The target is a DUF6957 family protein from Moritella.

Target sequence: MITEIKDWYIVDVYKDKLFEERIGKVLWGIVIHDEQGRFKTGDYVCTSRLLKISPEKREAYTRTGSSYLLHGSGERVGIAHDDLAIISMGVSPSELDCIKNGFD

Starting binder sequence: SLRRRTARELVEMVPQFQRGIAERGYVDFEGVRYSASEARTVLREALLAQVPRLSRAEREEVIDVIRREARRYGFR

This is the structural model for those sequences.
């Protein structure tokens, strides 16, 4: 099962807000095409925990067996574990940063 | 604290809080006066609780307001 995404983020998930211990990685992005038709073009996706990701080869694989092709440029960001639920509901990492840090 | 708020309420709340913080150092909201620090916390918590529940279009509108206000007051 392959899902093609753009405007993607490699999201390092840390145990807490001290950002000292990474506990996993997820991928967040905007769907271009999904082979199974579960996502419409333009929908967000926040993956389950990544098993492997290679930006150079433009591919990522989840522990649950899903495959992703990465289009265009992306970013790498870190979040605390408590914020994972928020991006899983469709708030982008950029939007999360805006909410958390936009008032300082 | 976790009172459900609409996108329109959030769109109105953001500029009110940002202006109060920037210009007065406090915000009067729903009968309570919040210091700048307290107001930032109240606003952040309300947004974190409600924004994930909005439609994509509504979320974009709220985020646009936050970015606009940040630009406005970040250059003062």
């Amino acid at each position: 099962m392959i899902t093609e995404i753009k405007d993607w983020y490699i999201v390092d998930v840390y145990k807490d807000k001290l950002f000292e211990e990474r506990i996993g990685k997820v991928l967040w992005g905007i769907v271009i095409h999904d082979e199974q038709g579960r996502f419409k073009t333009g929908d967000y996706v926040c993956t389950s925990r990544l098993l492997k990701i290679s930006p150079e080869k433009r591919e990522a694989y989840t522990r649950t067996g899903s495959s992703y092709l990465l289009h265009g440029s992306g970013e790498r960001v870190g979040i605390a574990h408590d914020d994972l639920a928020i991006i899983s509901m469709g708030v982008s990492p950029s939007e999360l940063d805006c909410i958390k840090n936009g008032f300082d | 604290s976790l009172r459900r708020r609409t996108a329109r309420e959030l769109v109105e709340m953001v500029p009110q809080f940002q202006r109060g913080i920037a210009e007065r150092g406090y915000v009067d909201f729903e009968g309570v006066r919040y210091s700048a620090s307290e107001a930032r916390t109240v606003l952040r918590e309300a947004l974190l609780a409600q924004v994930p529940r909005l439609s994509r279009a509504e979320r974009e509108e709220v985020i646009d307001v936050i970015r606009r206000e940040a630009r406005r007051y970040g250059f003062r």

Every structure and binding effect described here is predicted by computation, and none has been measured.

The first trial makes the binder mutation Q16L, and predicted binding goes up. Position 16, in helix 1, makes no lasting contact with the target as glutamine or as leucine. Elsewhere, binder L48 gains contact with target K100, binder P52 reaches target I86, and binder R59 forms a salt bridge with target E95. The benefit seems indirect, perhaps because leucine steadies the helix. Q16L is carried into the working design.

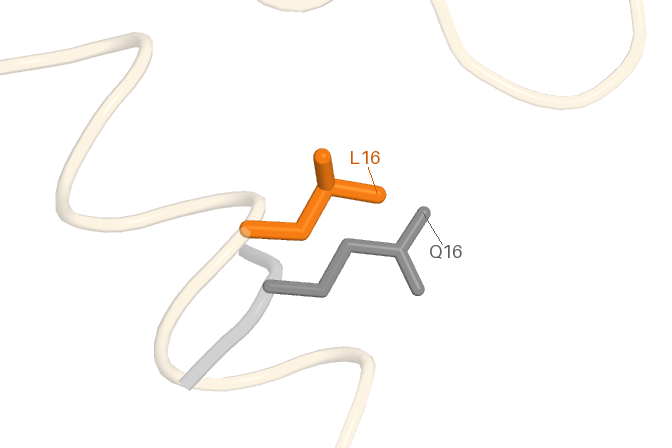
Q16L, with the old side chain in gray and the new one in orange; target residues are blue in these close-ups, but none is near enough to appear here. Each close-up shows one of several predicted models, with close polar atoms joined by dashes; the description keeps to bonds found in a majority of the models.

In terms of predicted binding, R59L is a large step backward from the working design. The arginine, in helix 3, hydrogen-bonds to the backbone of target G90, lies against V91 and E95, and pairs with the charge of E95. Leucine can form neither polar interaction, which may be why the variant cannot be placed reliably on the target.

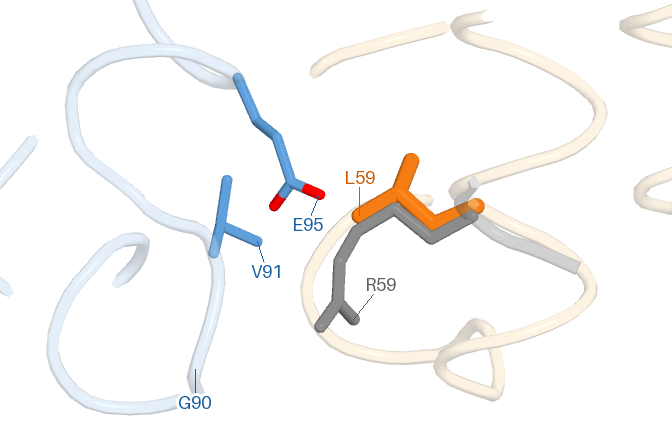
R59L laid onto the earlier design's pose, with target G90, V91 and E95.

The R44Q variant's affinity is estimated to be far lower than that of the working design. From helix 2, R44 rests against target K100, hydrogen-bonds to its backbone and forms a salt bridge with D104. With glutamine, no dependable complex emerges. Glutamine can still donate hydrogen bonds, but it is shorter and neutral, so reach or charge probably matters here.

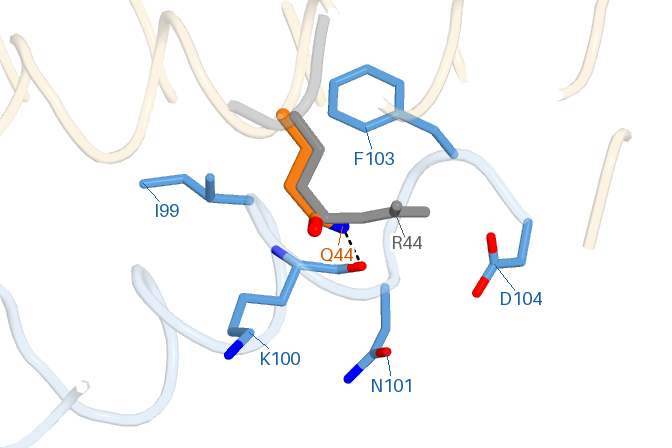
R44Q near target I99, K100, F103 and D104.

With L43P, predicted binding drops sharply. The leucine sits against the ring of target F103, whereas the proline variant has no well-defined binding position. Proline offers less hydrophobic surface and lacks the backbone NH that a helix needs, so it may disturb helix 2 as well.

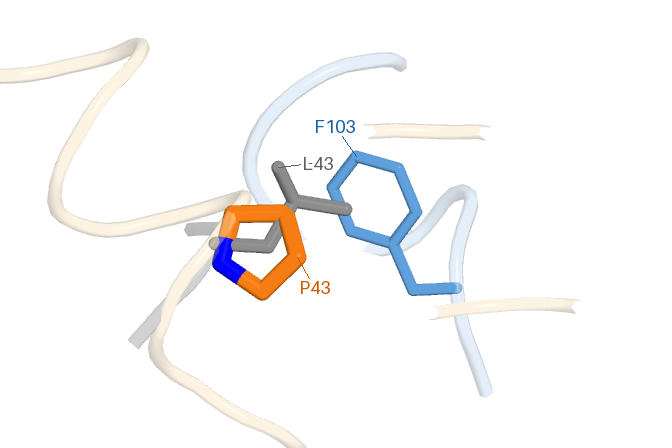
L43P laid onto the earlier design's pose, with target F103.

R76Q is a major setback for predicted binding, and leaves the binder's placement uncertain. R76, in the loop that ends the binder, only grazes target D104. Losing a positive charge near that aspartate could contribute, but so faint a contact does not explain so large an effect.

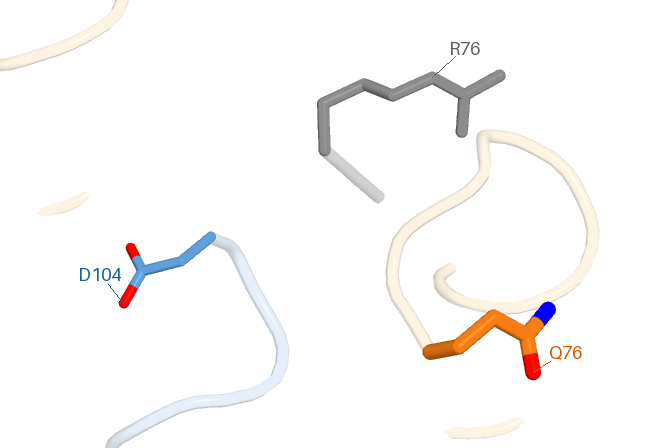
R76Q laid onto the earlier design's pose, with target D104.

The affinity of L43W is estimated to be well below that of the working design. Tryptophan is hydrophobic like the leucine that meets target F103, yet no convincing complex results. Its double ring may be too bulky. Read alongside proline, it suggests that this position depends on shape as well as hydrophobicity.

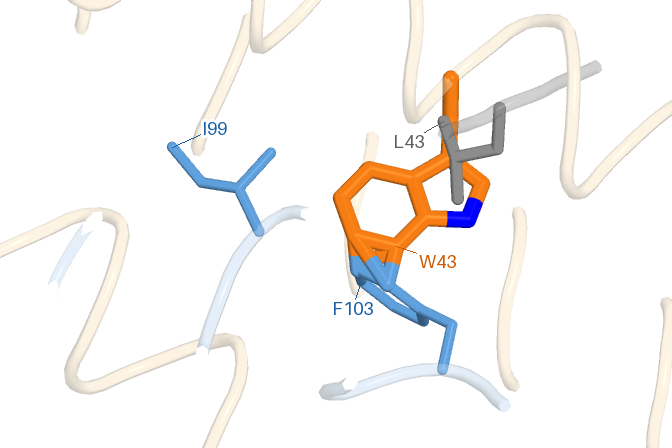
L43W near target I99 and F103.

Predicted binding falls steeply with R59I, and the binder has no settled position. Isoleucine, like leucine, can supply neither arginine's hydrogen bond to target G90 nor its salt bridge with E95. Both results suggest that a shorter, nonpolar side chain cannot serve this partly polar patch.

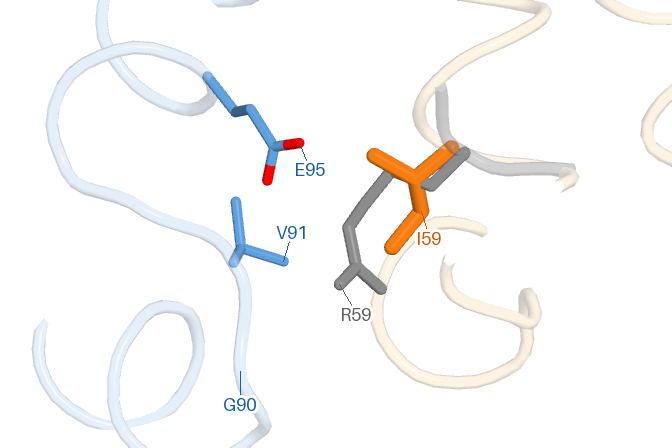
R59I laid onto the earlier design's pose, with target G90, V91 and E95.

For predicted binding, R67K is a long step back. R67, in helix 3, hydrogen-bonds to target S94, and the lysine variant yields no trustworthy complex. Since the positive charge is retained, the likely requirement is arginine's longer reach or the hydrogen-bonding geometry of its flat guanidinium group.

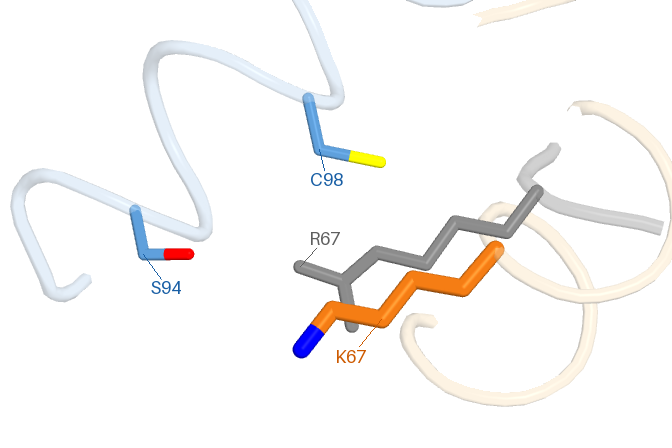
R67K near target S94 and C98.

R44I is estimated to have much lower affinity than the working design. Isoleucine cannot replace arginine's hydrogen bond to the backbone of target K100 or its salt bridge with D104, and the binding position is again unresolved. Isoleucine and glutamine both lack length and positive charge, which may be their shared problem.

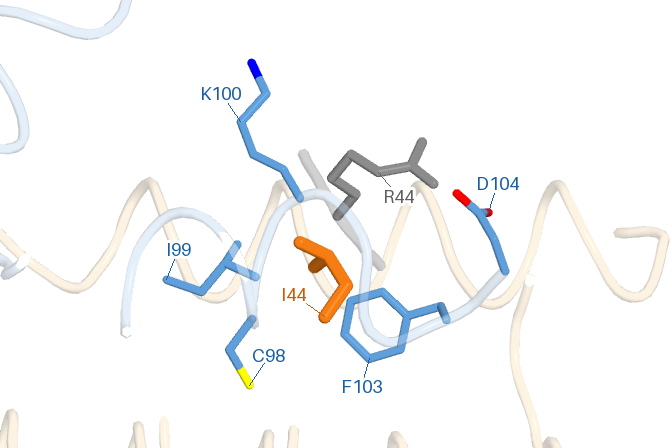
R44I laid onto the earlier design's pose, with target I99, K100, F103 and D104.

With V51I, predicted binding goes down a long way. The valine, in helix 2, nestles against target I99. Isoleucine adds just one carbon, yet the variant has no reliable placement. A plausible reading is that this hydrophobic contact is already snug.

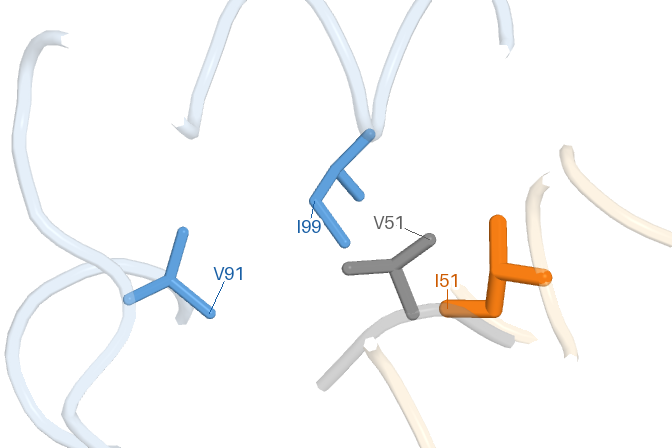
V51I near target V91 and I99.

In terms of predicted binding, S37D is a large improvement over the working design. Neither serine nor aspartate at this helix 2 position stays in touch with the target, although binder Q18 gains a hydrogen bond to the backbone of target G102. Aspartate often stabilizes the start of a helix and might do so here, but the contacts leave the size of the gain unexplained. S37D joins Q16L in the working design.

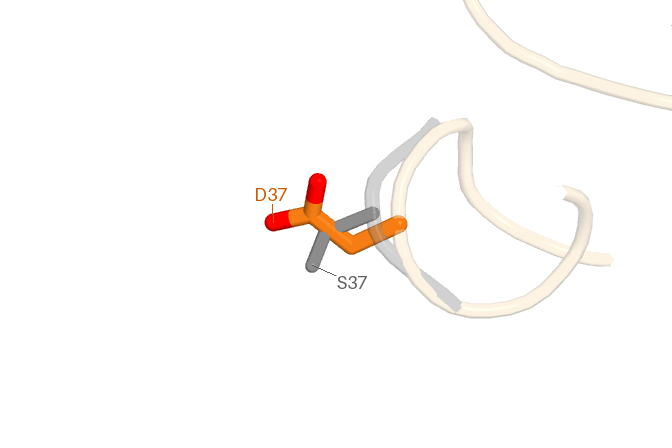
S37D, with no target residue close enough to be drawn.

The Y26F variant's estimated affinity is close to that of the working design. This strand 1 position has no persistent target contact with either ring, so the tyrosine hydroxyl appears to matter little for binding. The tyrosine stays.

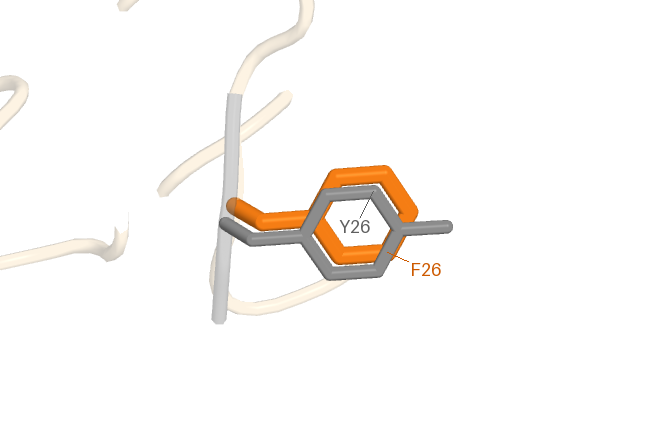
Y26F, with no target residue within drawing range.

With F75Y, predicted binding stays about where it is. In the binder's final loop, phenylalanine touches target F103 and D104, while tyrosine touches G102 and D104. The ring seems to trade one neighbor for another without net benefit, and F75 remains.

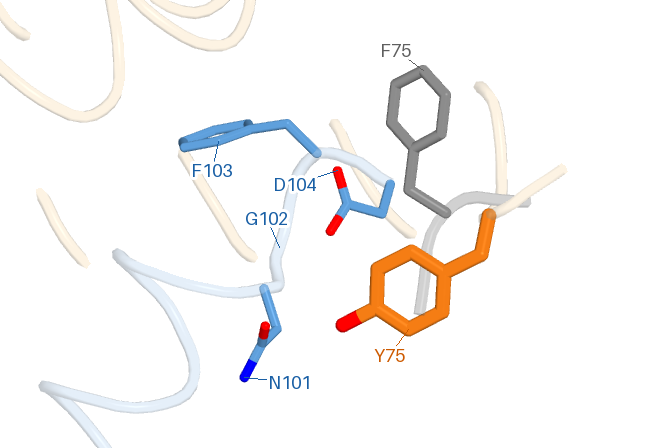
F75Y near target G102, F103 and D104.

L48F is a severe loss for predicted binding. The leucine, in helix 2, leans on target I99, but with phenylalanine the complex cannot be modelled with confidence. As at position 51, a larger side chain may crowd the fit around I99.

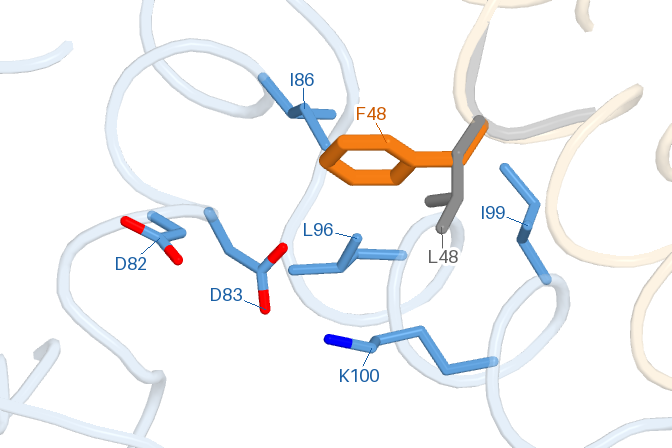
L48F laid onto the earlier design's pose, with target I86, L96, I99 and K100.

The affinity of R40Q is estimated to be far below that of the working design. R40, in helix 2, lies against target F103 and hydrogen-bonds to its backbone. The variant docks differently, with Q40 bonding to the backbone of target M89 instead. This suggests that the arginine helps fix the binder's orientation.

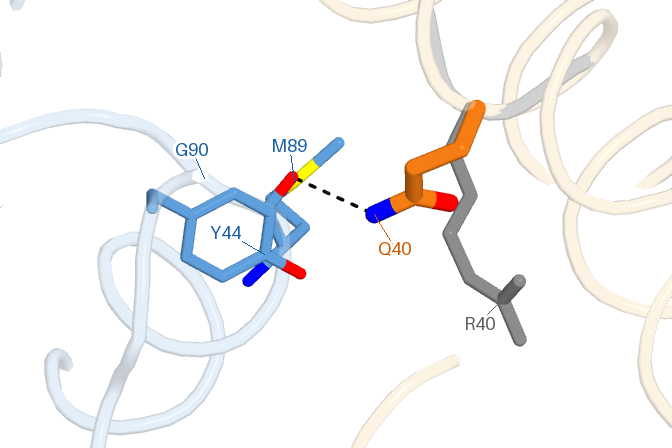
R40Q, with the old binder laid onto the new pose, near target Y44, M89 and G90.

With Q18L, predicted binding rises. The glutamine, in helix 1, touches target F103 and hydrogen-bonds to the backbone of G102. Leucine gives up that bond but keeps the contact with F103, while binder R40 gains contact with target D104 and binder R44 with target F103. A nonpolar neighbor appears to suit the aromatic ring well enough to outweigh the lost bond. The working design takes on Q18L.

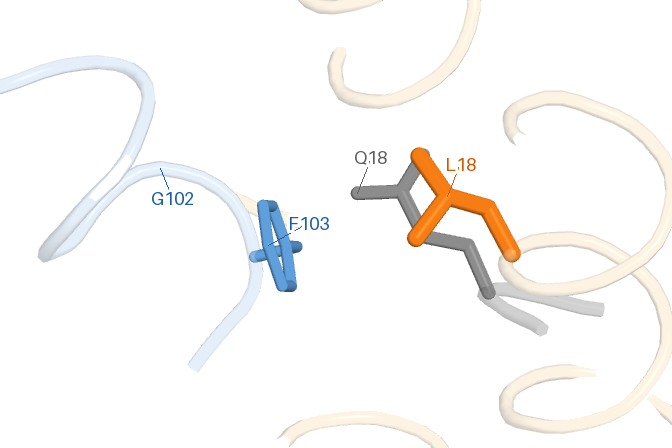
Q18L near target G102 and F103.

In terms of predicted binding, P52K is a step backward. The proline, in helix 2, meets a hydrophobic patch formed by target I86, M89 and V91. Lysine reaches only M89, and binder R59 loses its close packing with target E95. A compact nonpolar ring probably covers this patch better than a flexible, charged chain.

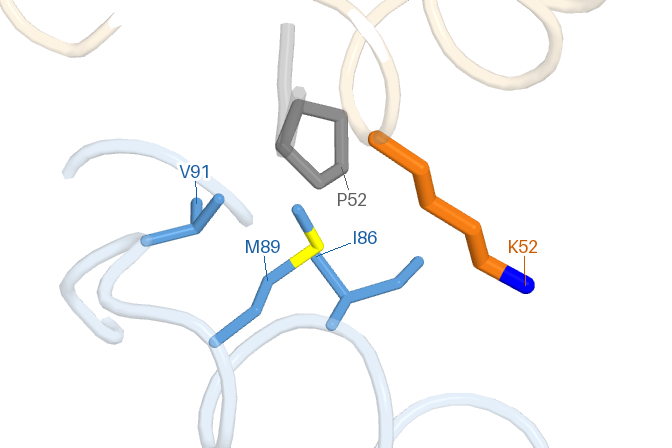
P52K near target I86, M89 and V91.

The R44K variant's affinity is estimated to be about the same as that of the working design. Lysine preserves the hydrogen bond to the backbone of target K100, the contacts with K100 and F103, and the salt bridge with D104. Set against glutamine and isoleucine, this points to a long, positively charged side chain as the requirement. With nothing gained, R44 is kept.

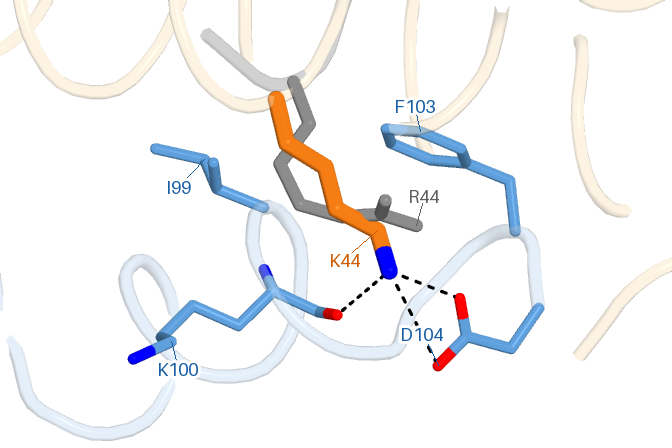
R44K near target I99, K100, F103 and D104.

The best design overall is Q16L+Q18L+S37D, which has a confidently modelled interface and is predicted to bind far better than the starting binder.

Final binder sequence: SLRRRTARELVEMVPLFLRGIAERGYVDFEGVRYSADEARTVLREALLAQVPRLSRAEREEVIDVIRREARRYGFR

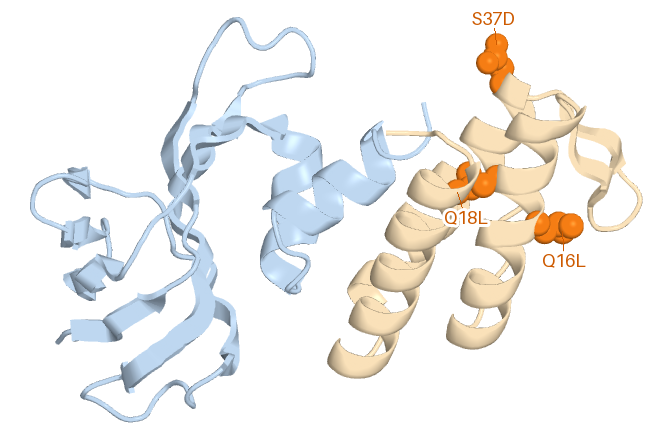
The whole final complex, with the target in pale blue, the binder in pale orange and the mutated side chains as orange spheres.

For this target, the predictions favor a closely fitted hydrophobic center around its I99 and F103. Binder L47, L48, V51 and I63 cover I99, while binder L18, L43, L47, I66 and F75 surround F103, and binder P52 covers target I86, M89 and V91. Moderately sized nonpolar side chains suit most of these sites, with leucine preferred to glutamine at 18 and either phenylalanine or tyrosine accepted at 75. L47, I63 and I66 are untested, so their importance rests on contacts alone.

Around that center, the predictions favor long, basic side chains on the binder: R40 for the backbone of target F103, arginine or lysine at 44 for K100 and D104, R59 for G90 and E95, and R67 for S94. They also favor keeping R76, L16 and D37, although these have little or no direct contact. The changes to avoid are extra bulk at 43, 48 or 51, proline at 43, lysine at 52 or 67, and shorter, neutral replacements at 40, 44, 59 or 76.